The target is the ascorbate-specific PTS system EIIA component: MLSTYLENTIQLKETVSNWEESIRIAAKPLLNHGNINESYIQDMIGNVHEFGSYIVIIPGVAMPHAQNKGGVNANGVSLLKLEEPVVYPEEKAVTVIIVLAATDSDGHLDLIADLSSVLGDEEIKNSLEQATSKDDILSLIRRAE

The starting design is a 70-residue minibinder: NMTPKAGAYIIMIQIAANMIGKNPYKARRDLYDLRRQIREEDIPEEDRRDALRRVEREIRRVERVIRAQQ

Here is the predicted structure of the unmutated complex.
């Protein structure tokens, strides 16, 4: 269940300095809980440098992720909601950053399926972009489950 | 193992496909846009072929849904 992964990994902030910092901040709960190590954060940032903003999967939403090269110890998802957009490469404005960490390809596919249900529902996606509290965000995720 | 860009296309295809039931015309637009992007993307040919197979499957599905409404 996506809501179970997010119970303690949702953050709200007004702003962040830049897109690299948005990824670091969004990933921090997973780093602190031991789901990932620092190398996974560097891998996600490095992928954006190499491949551009491919992780901005729909307008306003980035989903940083990388292949597990030893930096993912347990499956995890985190969400950072911003009041003010941060600009990703290719001038893409982002207010929702969802970090996806999976130990293997099967776990990756399962997490993507759950996220796709949330992000593929226009009403839930729009409500997520307008959310102002952790409880609002969790309620929206639970509704999509 | 799929490259990062190819993985992102798989995610985008699934998001668009989830809209087929509720808004098939938007889903169709999004799926055709994704197919064009995949064709032009700098990714390994194996990954491109896999992503194209997936998006074309969903295009066939959305076209069936639209035809059934006519």

The binder lays its first helix across a largely hydrophobic site. Binder P4, K5 and A8 meet the target's aromatic F51 and Y54. Further along, binder I11, M12 and I15 lie against a patch formed by target I57, I58, M63, I112, S116 and L119, while binder N18, M19 and K22 reach the target's S116, G120 and D121. All structures and binding effects here are computed, not observed.

## Round 1: I15T

Which is predicted to bind more strongly, I15T or the starting design? The starting design, which remains our working design. Binder I15 nestles among target I57, I58, S116 and L119. Threonine is smaller and polar, probably a poor match for this oily patch, and the variant cannot be placed reliably.

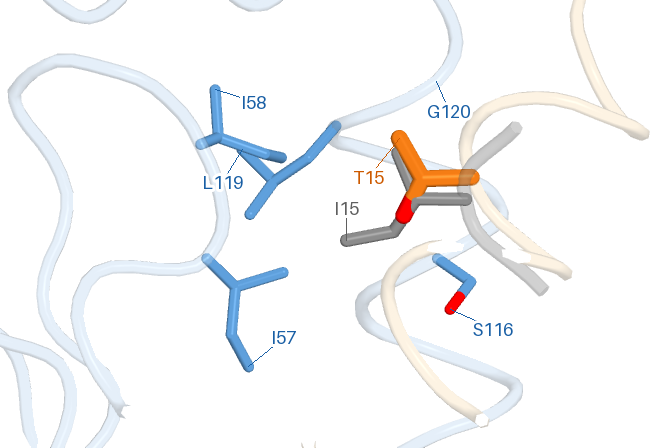
I15T, with the old side chain gray, the new one orange, and target residues including I57, I58 and L119 blue. Dashes in these pictures mark polar contacts in a single prediction; the text goes by what most predictions agree on, which may be fewer bonds.

## Round 2: P4I

What is P4I likely to do to binding? Likely diminish it greatly. Binder P4 rests against the target's F51 and Y54 rings. Isoleucine is hydrophobic too, yet yields no dependable pose, so greasiness alone seems insufficient.

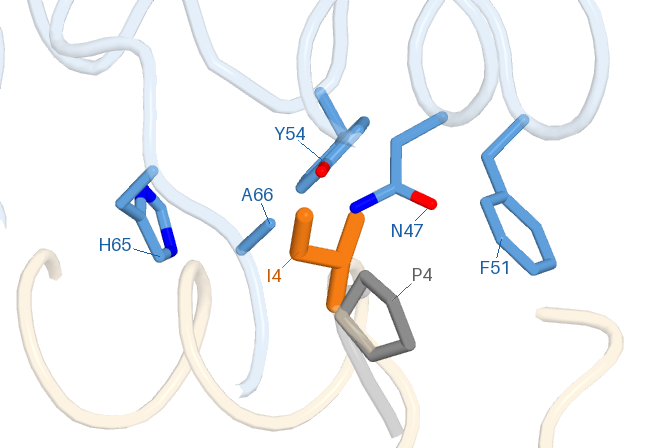
P4I laid onto the earlier pose, near target F51, Y54 and H65.

## Round 3: P4V

Does P4V improve recognition of the target? No, predicted recognition worsens sharply. Valine is close to proline in size, but the pose is again uncertain. Proline's ring, which restrains the backbone at the start of the helix, may be what counts.

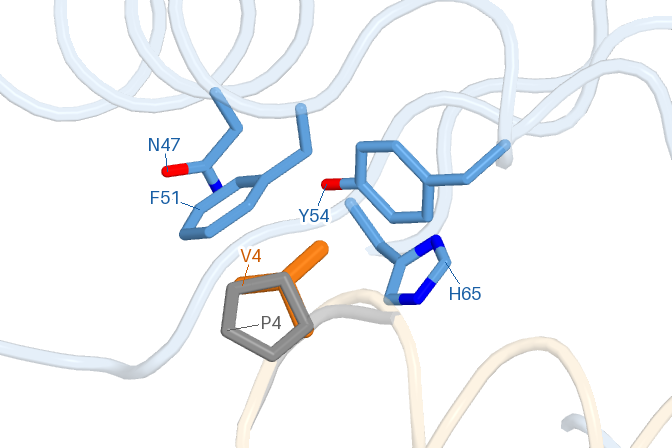
P4V laid onto the earlier pose, near target F51 and Y54.

## Round 4: M12I

Is M12I a favourable swap? No, it is predicted to be unfavourable. Both side chains touch target I57, but the neighbouring binder I11 loses its own contact with I57. Branching near the backbone may fit less easily than methionine's flexible chain.

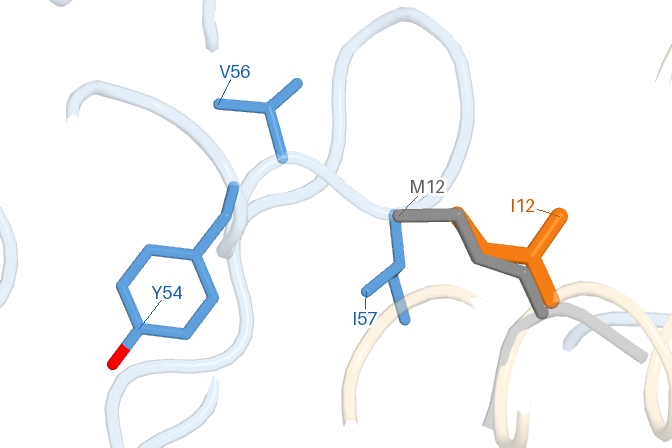
M12I beside target Y54, V56 and I57.

## Round 5: P4A

Is there any binding benefit from P4A? None; it is a large predicted liability. Alanine offers the target's aromatic rings less surface and lacks proline's rigidity, and no clear binding arrangement emerges.

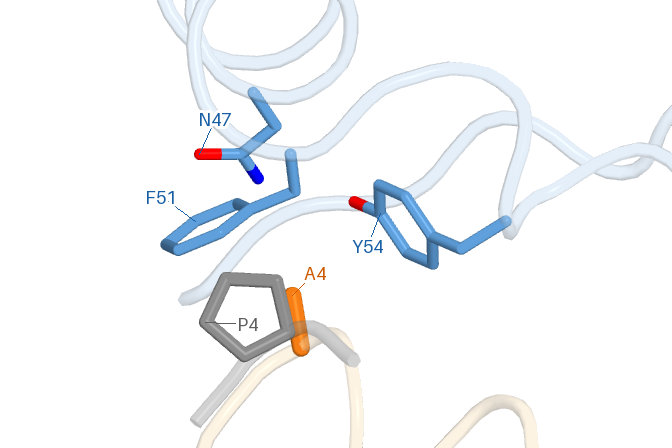
P4A beside target N47, F51 and Y54.

## Round 6: N18W

Does N18W outperform the working design? No, it underperforms in the prediction. Binder N18 hydrogen-bonds to the backbone of target S116. Tryptophan spreads over target S116, S117, G120 and D121 but gives up that bond, and broader contact with this fairly polar edge apparently does not compensate.

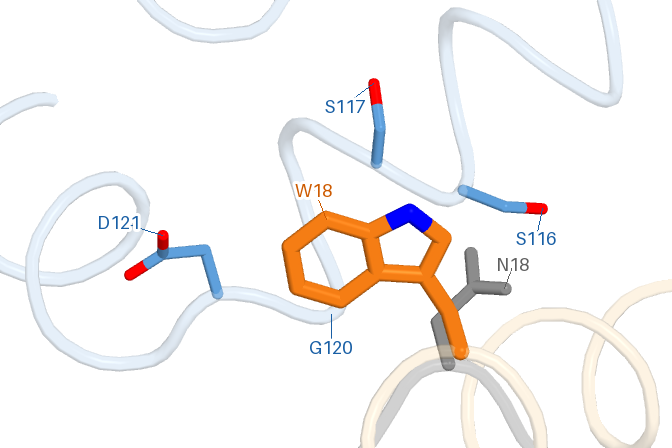
N18W beside target S116, S117, G120 and D121.

## Round 7: N1Q/P4A

How does N1Q/P4A rank against the working design? The working design is predicted to bind more strongly. Binder N1 only grazes target Q67, and lengthening it to glutamine does not restore a reliable pose once the proline is gone.

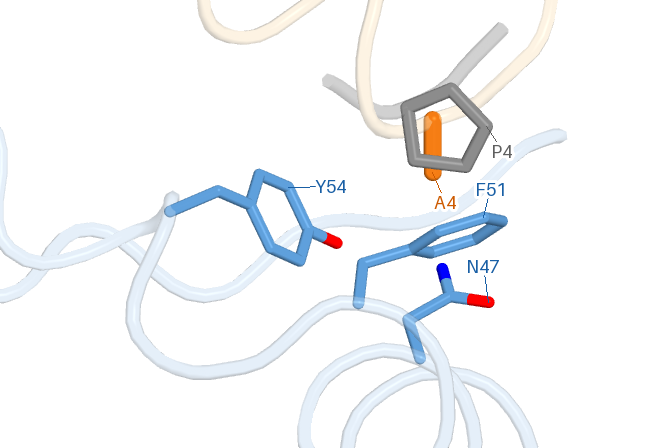
The P4A swap beside target N47, F51 and Y54.

## Round 8: P4K/A8Q

What should we expect from P4K/A8Q? Probably weaker binding. Two compact binder residues that lean on target Y54 become long and polar, and the binder's placement turns uncertain. Either swap could be responsible, though losing P4 has already proved costly in the models.

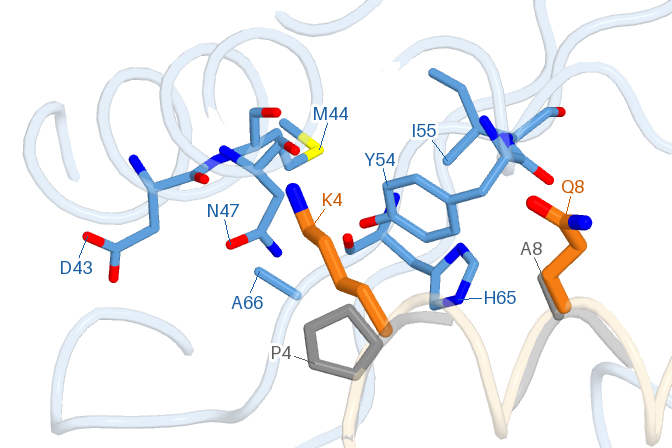
P4K/A8Q laid onto the earlier pose, near target N47, Y54 and H65.

## Round 9: G7I

Does G7I give better recognition of the target? Yes, predicted recognition improves greatly, and this becomes the working design. Glycine makes no steady contact, whereas isoleucine reaches target H65 and H108, apparently filling an empty space.

Nearby, binder P4 leaves target F51 but gains contact with Q67 and a backbone hydrogen bond to H65, while binder I10 meets target I112. Replacing glycine may also steady the helix.

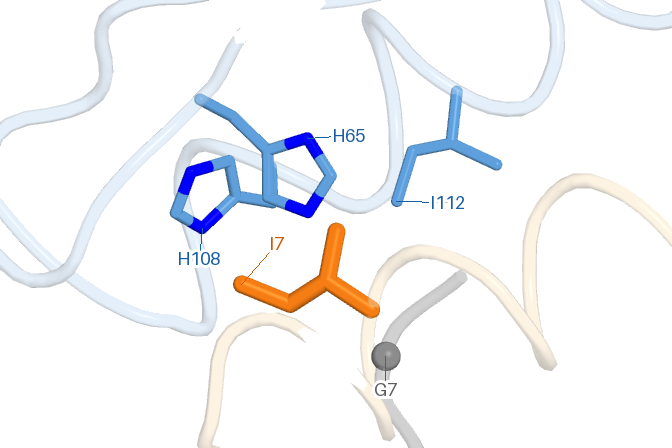
G7I beside target H65, H108 and I112.

## Round 10: Q14N

Would Q14N be a favourable change? Yes, it is predicted to be favourable, and it is carried forward. In the working design, binder Q14 only brushes target I112 and S116. The shorter asparagine brushes these and A113 too, but such faint contacts do not explain the gain.

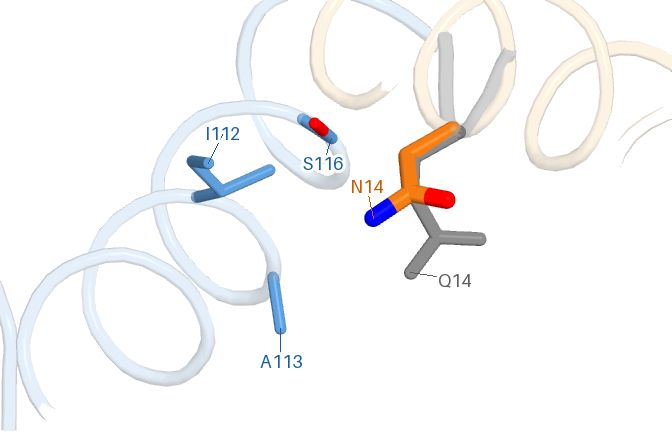
Q14N beside target I112, A113 and S116.

## Round 11: A8S

Does A8S bring any benefit? No benefit and no harm are predicted, so alanine stays. Serine keeps the contact with target Y54 and adds hydrogen bonds to the Y54 backbone and to H65. These may merely repay the cost of taking its hydroxyl out of water.

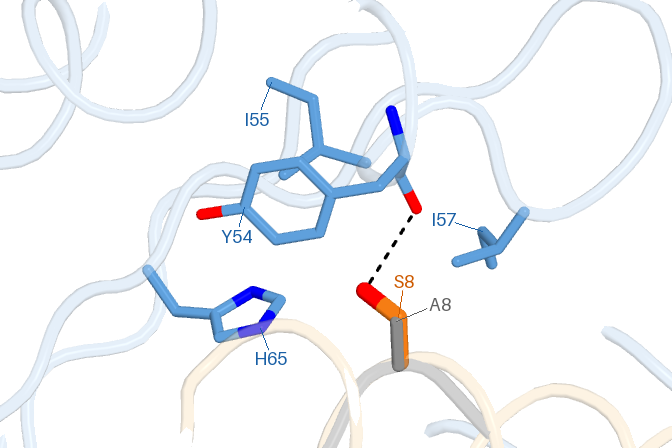
A8S beside target Y54, I55, I57 and H65.

## Round 12: P4A

Is it correct that P4A outperforms the current working design? No, its predicted binding is far weaker. Alanine keeps the contact with target Y54 and the backbone bond to H65, but loses proline's contacts with N47 and Q67. Further along, binder M19 parts from target G120. Even with I7 present, the ring seems to help seat the helix.

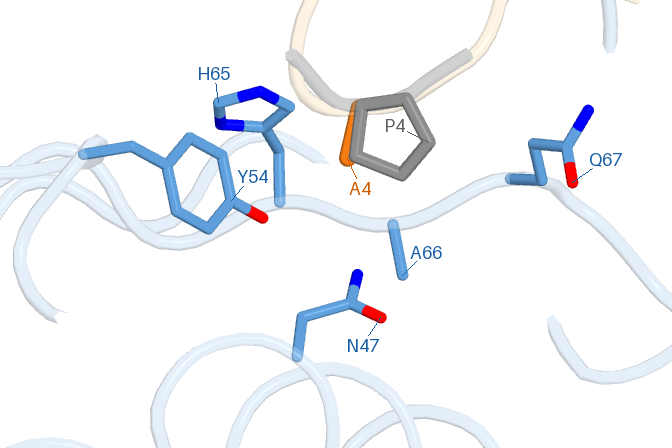
P4A beside target N47, Y54, H65 and Q67.

## Round 13: K5Y/R54F

Which should bind more strongly, K5Y/R54F or the working design? The working design, by a wide predicted margin. Binder K5 lies along target F51 and Y54, while binder R54, on the third helix, skims target L109. With stiff aromatics replacing both flexible, charged chains, no trustworthy pose appears, and the blame cannot be divided.

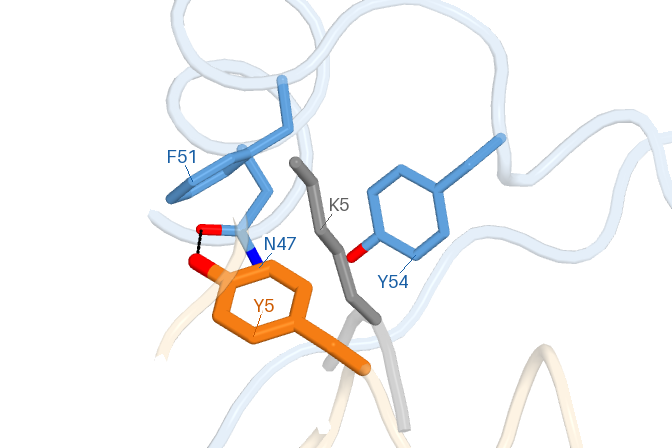
The K5Y swap beside target N47, F51 and Y54.

## Round 14: I11L

What is I11L likely to change in binding? Likely nothing, and it is not kept. Leucine retains the contacts with target I57, M63 and I112 and adds L115 and S116, while binder N18 gains a hydrogen bond to target S116. The patch seems to accept either hydrophobic shape.

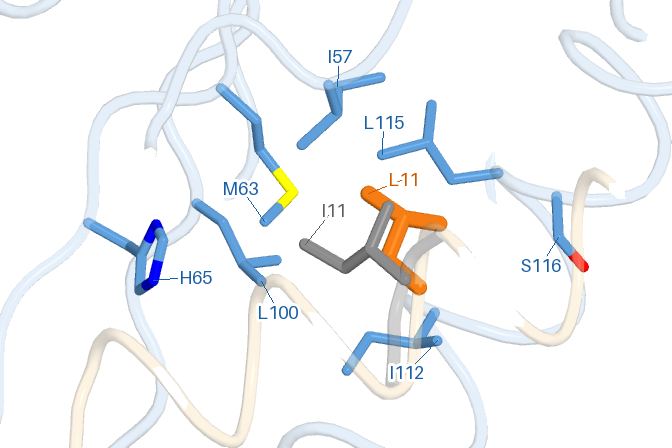
I11L beside target I57, M63, I112 and L115.

## Round 15: I11H/I15L

Does I11H/I15L improve recognition? No, computed recognition is much worse. Binder H11 reaches the same residues as leucine did, but brings a polar ring into hydrophobic surroundings. Binder L15 keeps target S116 and L119 yet loses I58, and binder N18 and M19 come away from target G120. Either swap, or both, could be the cause.

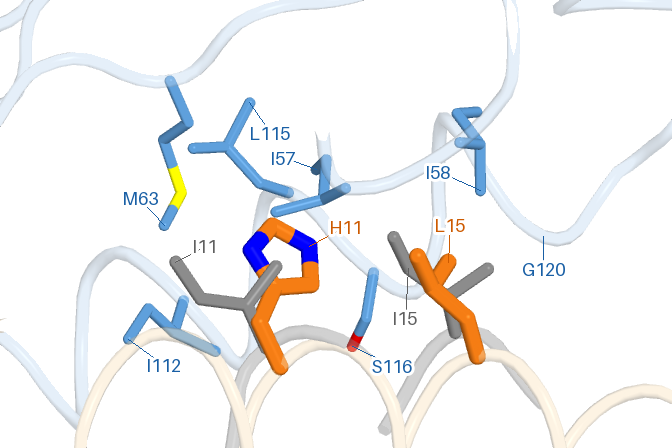
I11H/I15L beside target I57, I58, M63 and I112.

## Round 16: N1R/I15V

Is N1R/I15V favourable? No, it is predicted to be strongly unfavourable. Binder R1, like asparagine, hardly meets target Q67 and S105. The smaller V15 retains only target L119, and the pose shifts, separating binder I7 from target H108 and binder I11 from target I57. An underfilled patch is a plausible cause, though valine is not tested alone.

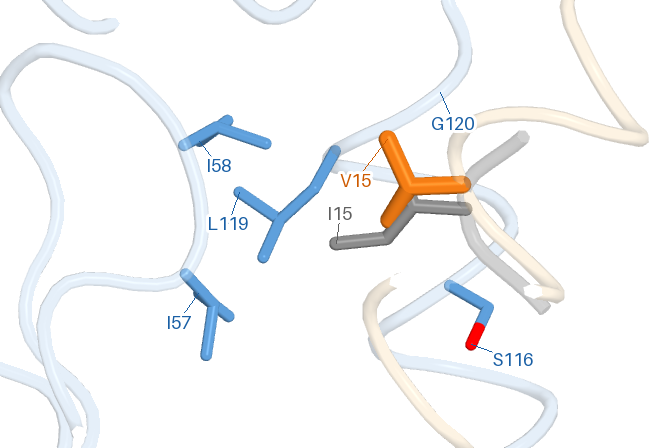
The I15V swap beside target I57, I58, S116 and L119.

## Round 17: I15K

Is anything gained from I15K? No, it is a major predicted liability. Lysine brings a charge to where isoleucine meets target I58, S116 and L119, and the binder finds no settled position. Burying charge among hydrophobic residues is probably costly.

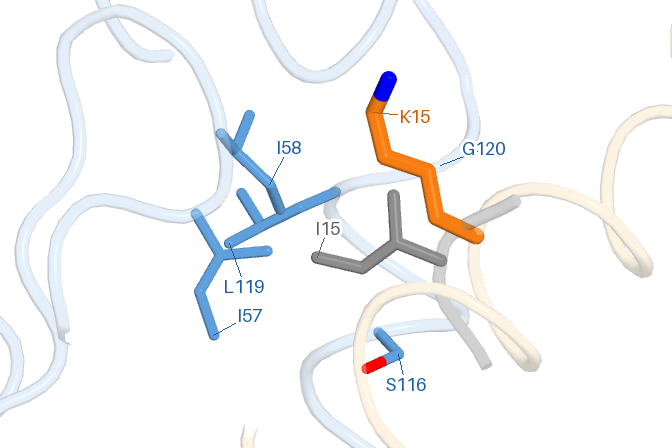
I15K beside target I57, I58, S116 and L119.

## Round 18: M2L/I11A

Does M2L/I11A outperform the working design? Yes, it is predicted to, and both swaps are kept. Binder L2 preserves methionine's backbone hydrogen bond to target Q67, adds one to S105, and settles against S105 and L109. Binder A11 still touches target M63 and I112 but gives up I57, which binder I15 now reaches. Binder N18 also gains a hydrogen bond to target S116. The helix may sit more snugly, but neither swap can be credited alone.

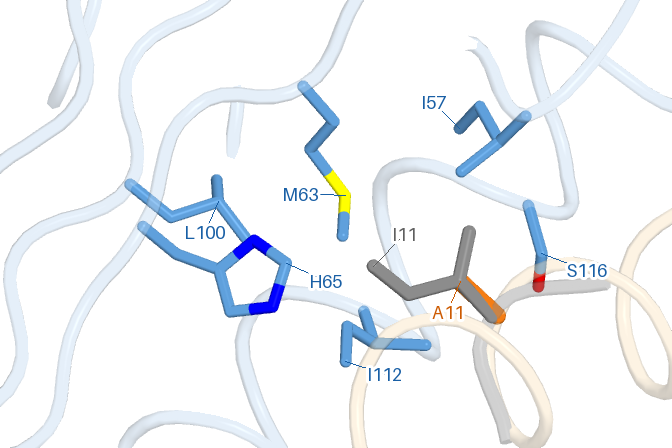
The I11A swap beside target I57, M63 and I112.

## Round 19: A11V/N23D

How does A11V/N23D compare with the working design? The working design is predicted to bind far more strongly. Valine keeps alanine's contacts with target M63 and I112, and binder N14 gains one with target S116. However, binder L2 and I10 lose target L109, and binder I15 loses target I57. Binder N23 grazes target E122, whereas aspartate makes no steady contact. Charge repulsion or a displaced helix could contribute, though valine's size alone is unconvincing when the larger isoleucine and leucine fit earlier.

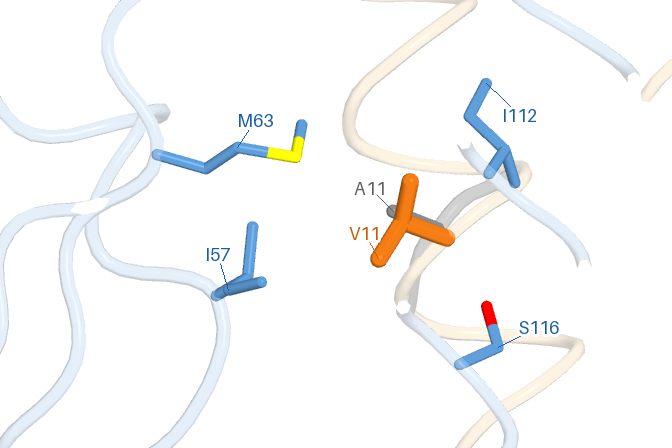
The A11V swap beside target I57, M63 and I112.

## What this target wants

The best design carries M2L/G7I/I11A/Q14N and is predicted to bind far better than the start, with a confidently modelled interface: NLTPKAIAYIAMINIAANMIGKNPYKARRDLYDLRRQIREEDIPEEDRRDALRRVEREIRRVERVIRAQQ

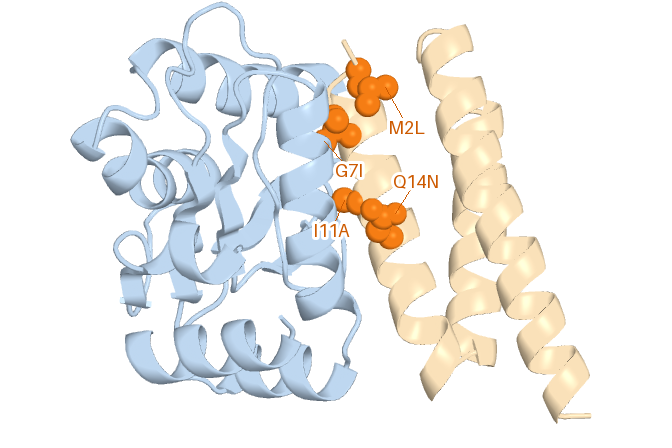
The final complex, with the target pale blue, the binder pale orange, and side chains that differ from the start as orange spheres.

The predictions favour a closely fitted first helix. Keep proline at binder position 4, beside target Y54 and Q67, and isoleucine at 15, against target I57, I58 and L119; every variant replacing either fares worse. Give position 7 a hydrophobic side chain such as isoleucine to reach target H65, H108 and I112, the largest predicted gain from a single swap.

Around these anchors, the models favour a small residue at binder position 8, methionine at 12, asparagine at 14, and an asparagine at 18 that hydrogen-bonds to target S116. Position 11 accepts nonpolar side chains of different sizes, with alanine favoured in combination with leucine at 2.

Avoid polarity or charge at binder position 15, isoleucine at 12 and tryptophan at 18. Extra contacts or hydrogen bonds alone do not ensure stronger predicted binding, so check whether the rest of the helix stays seated.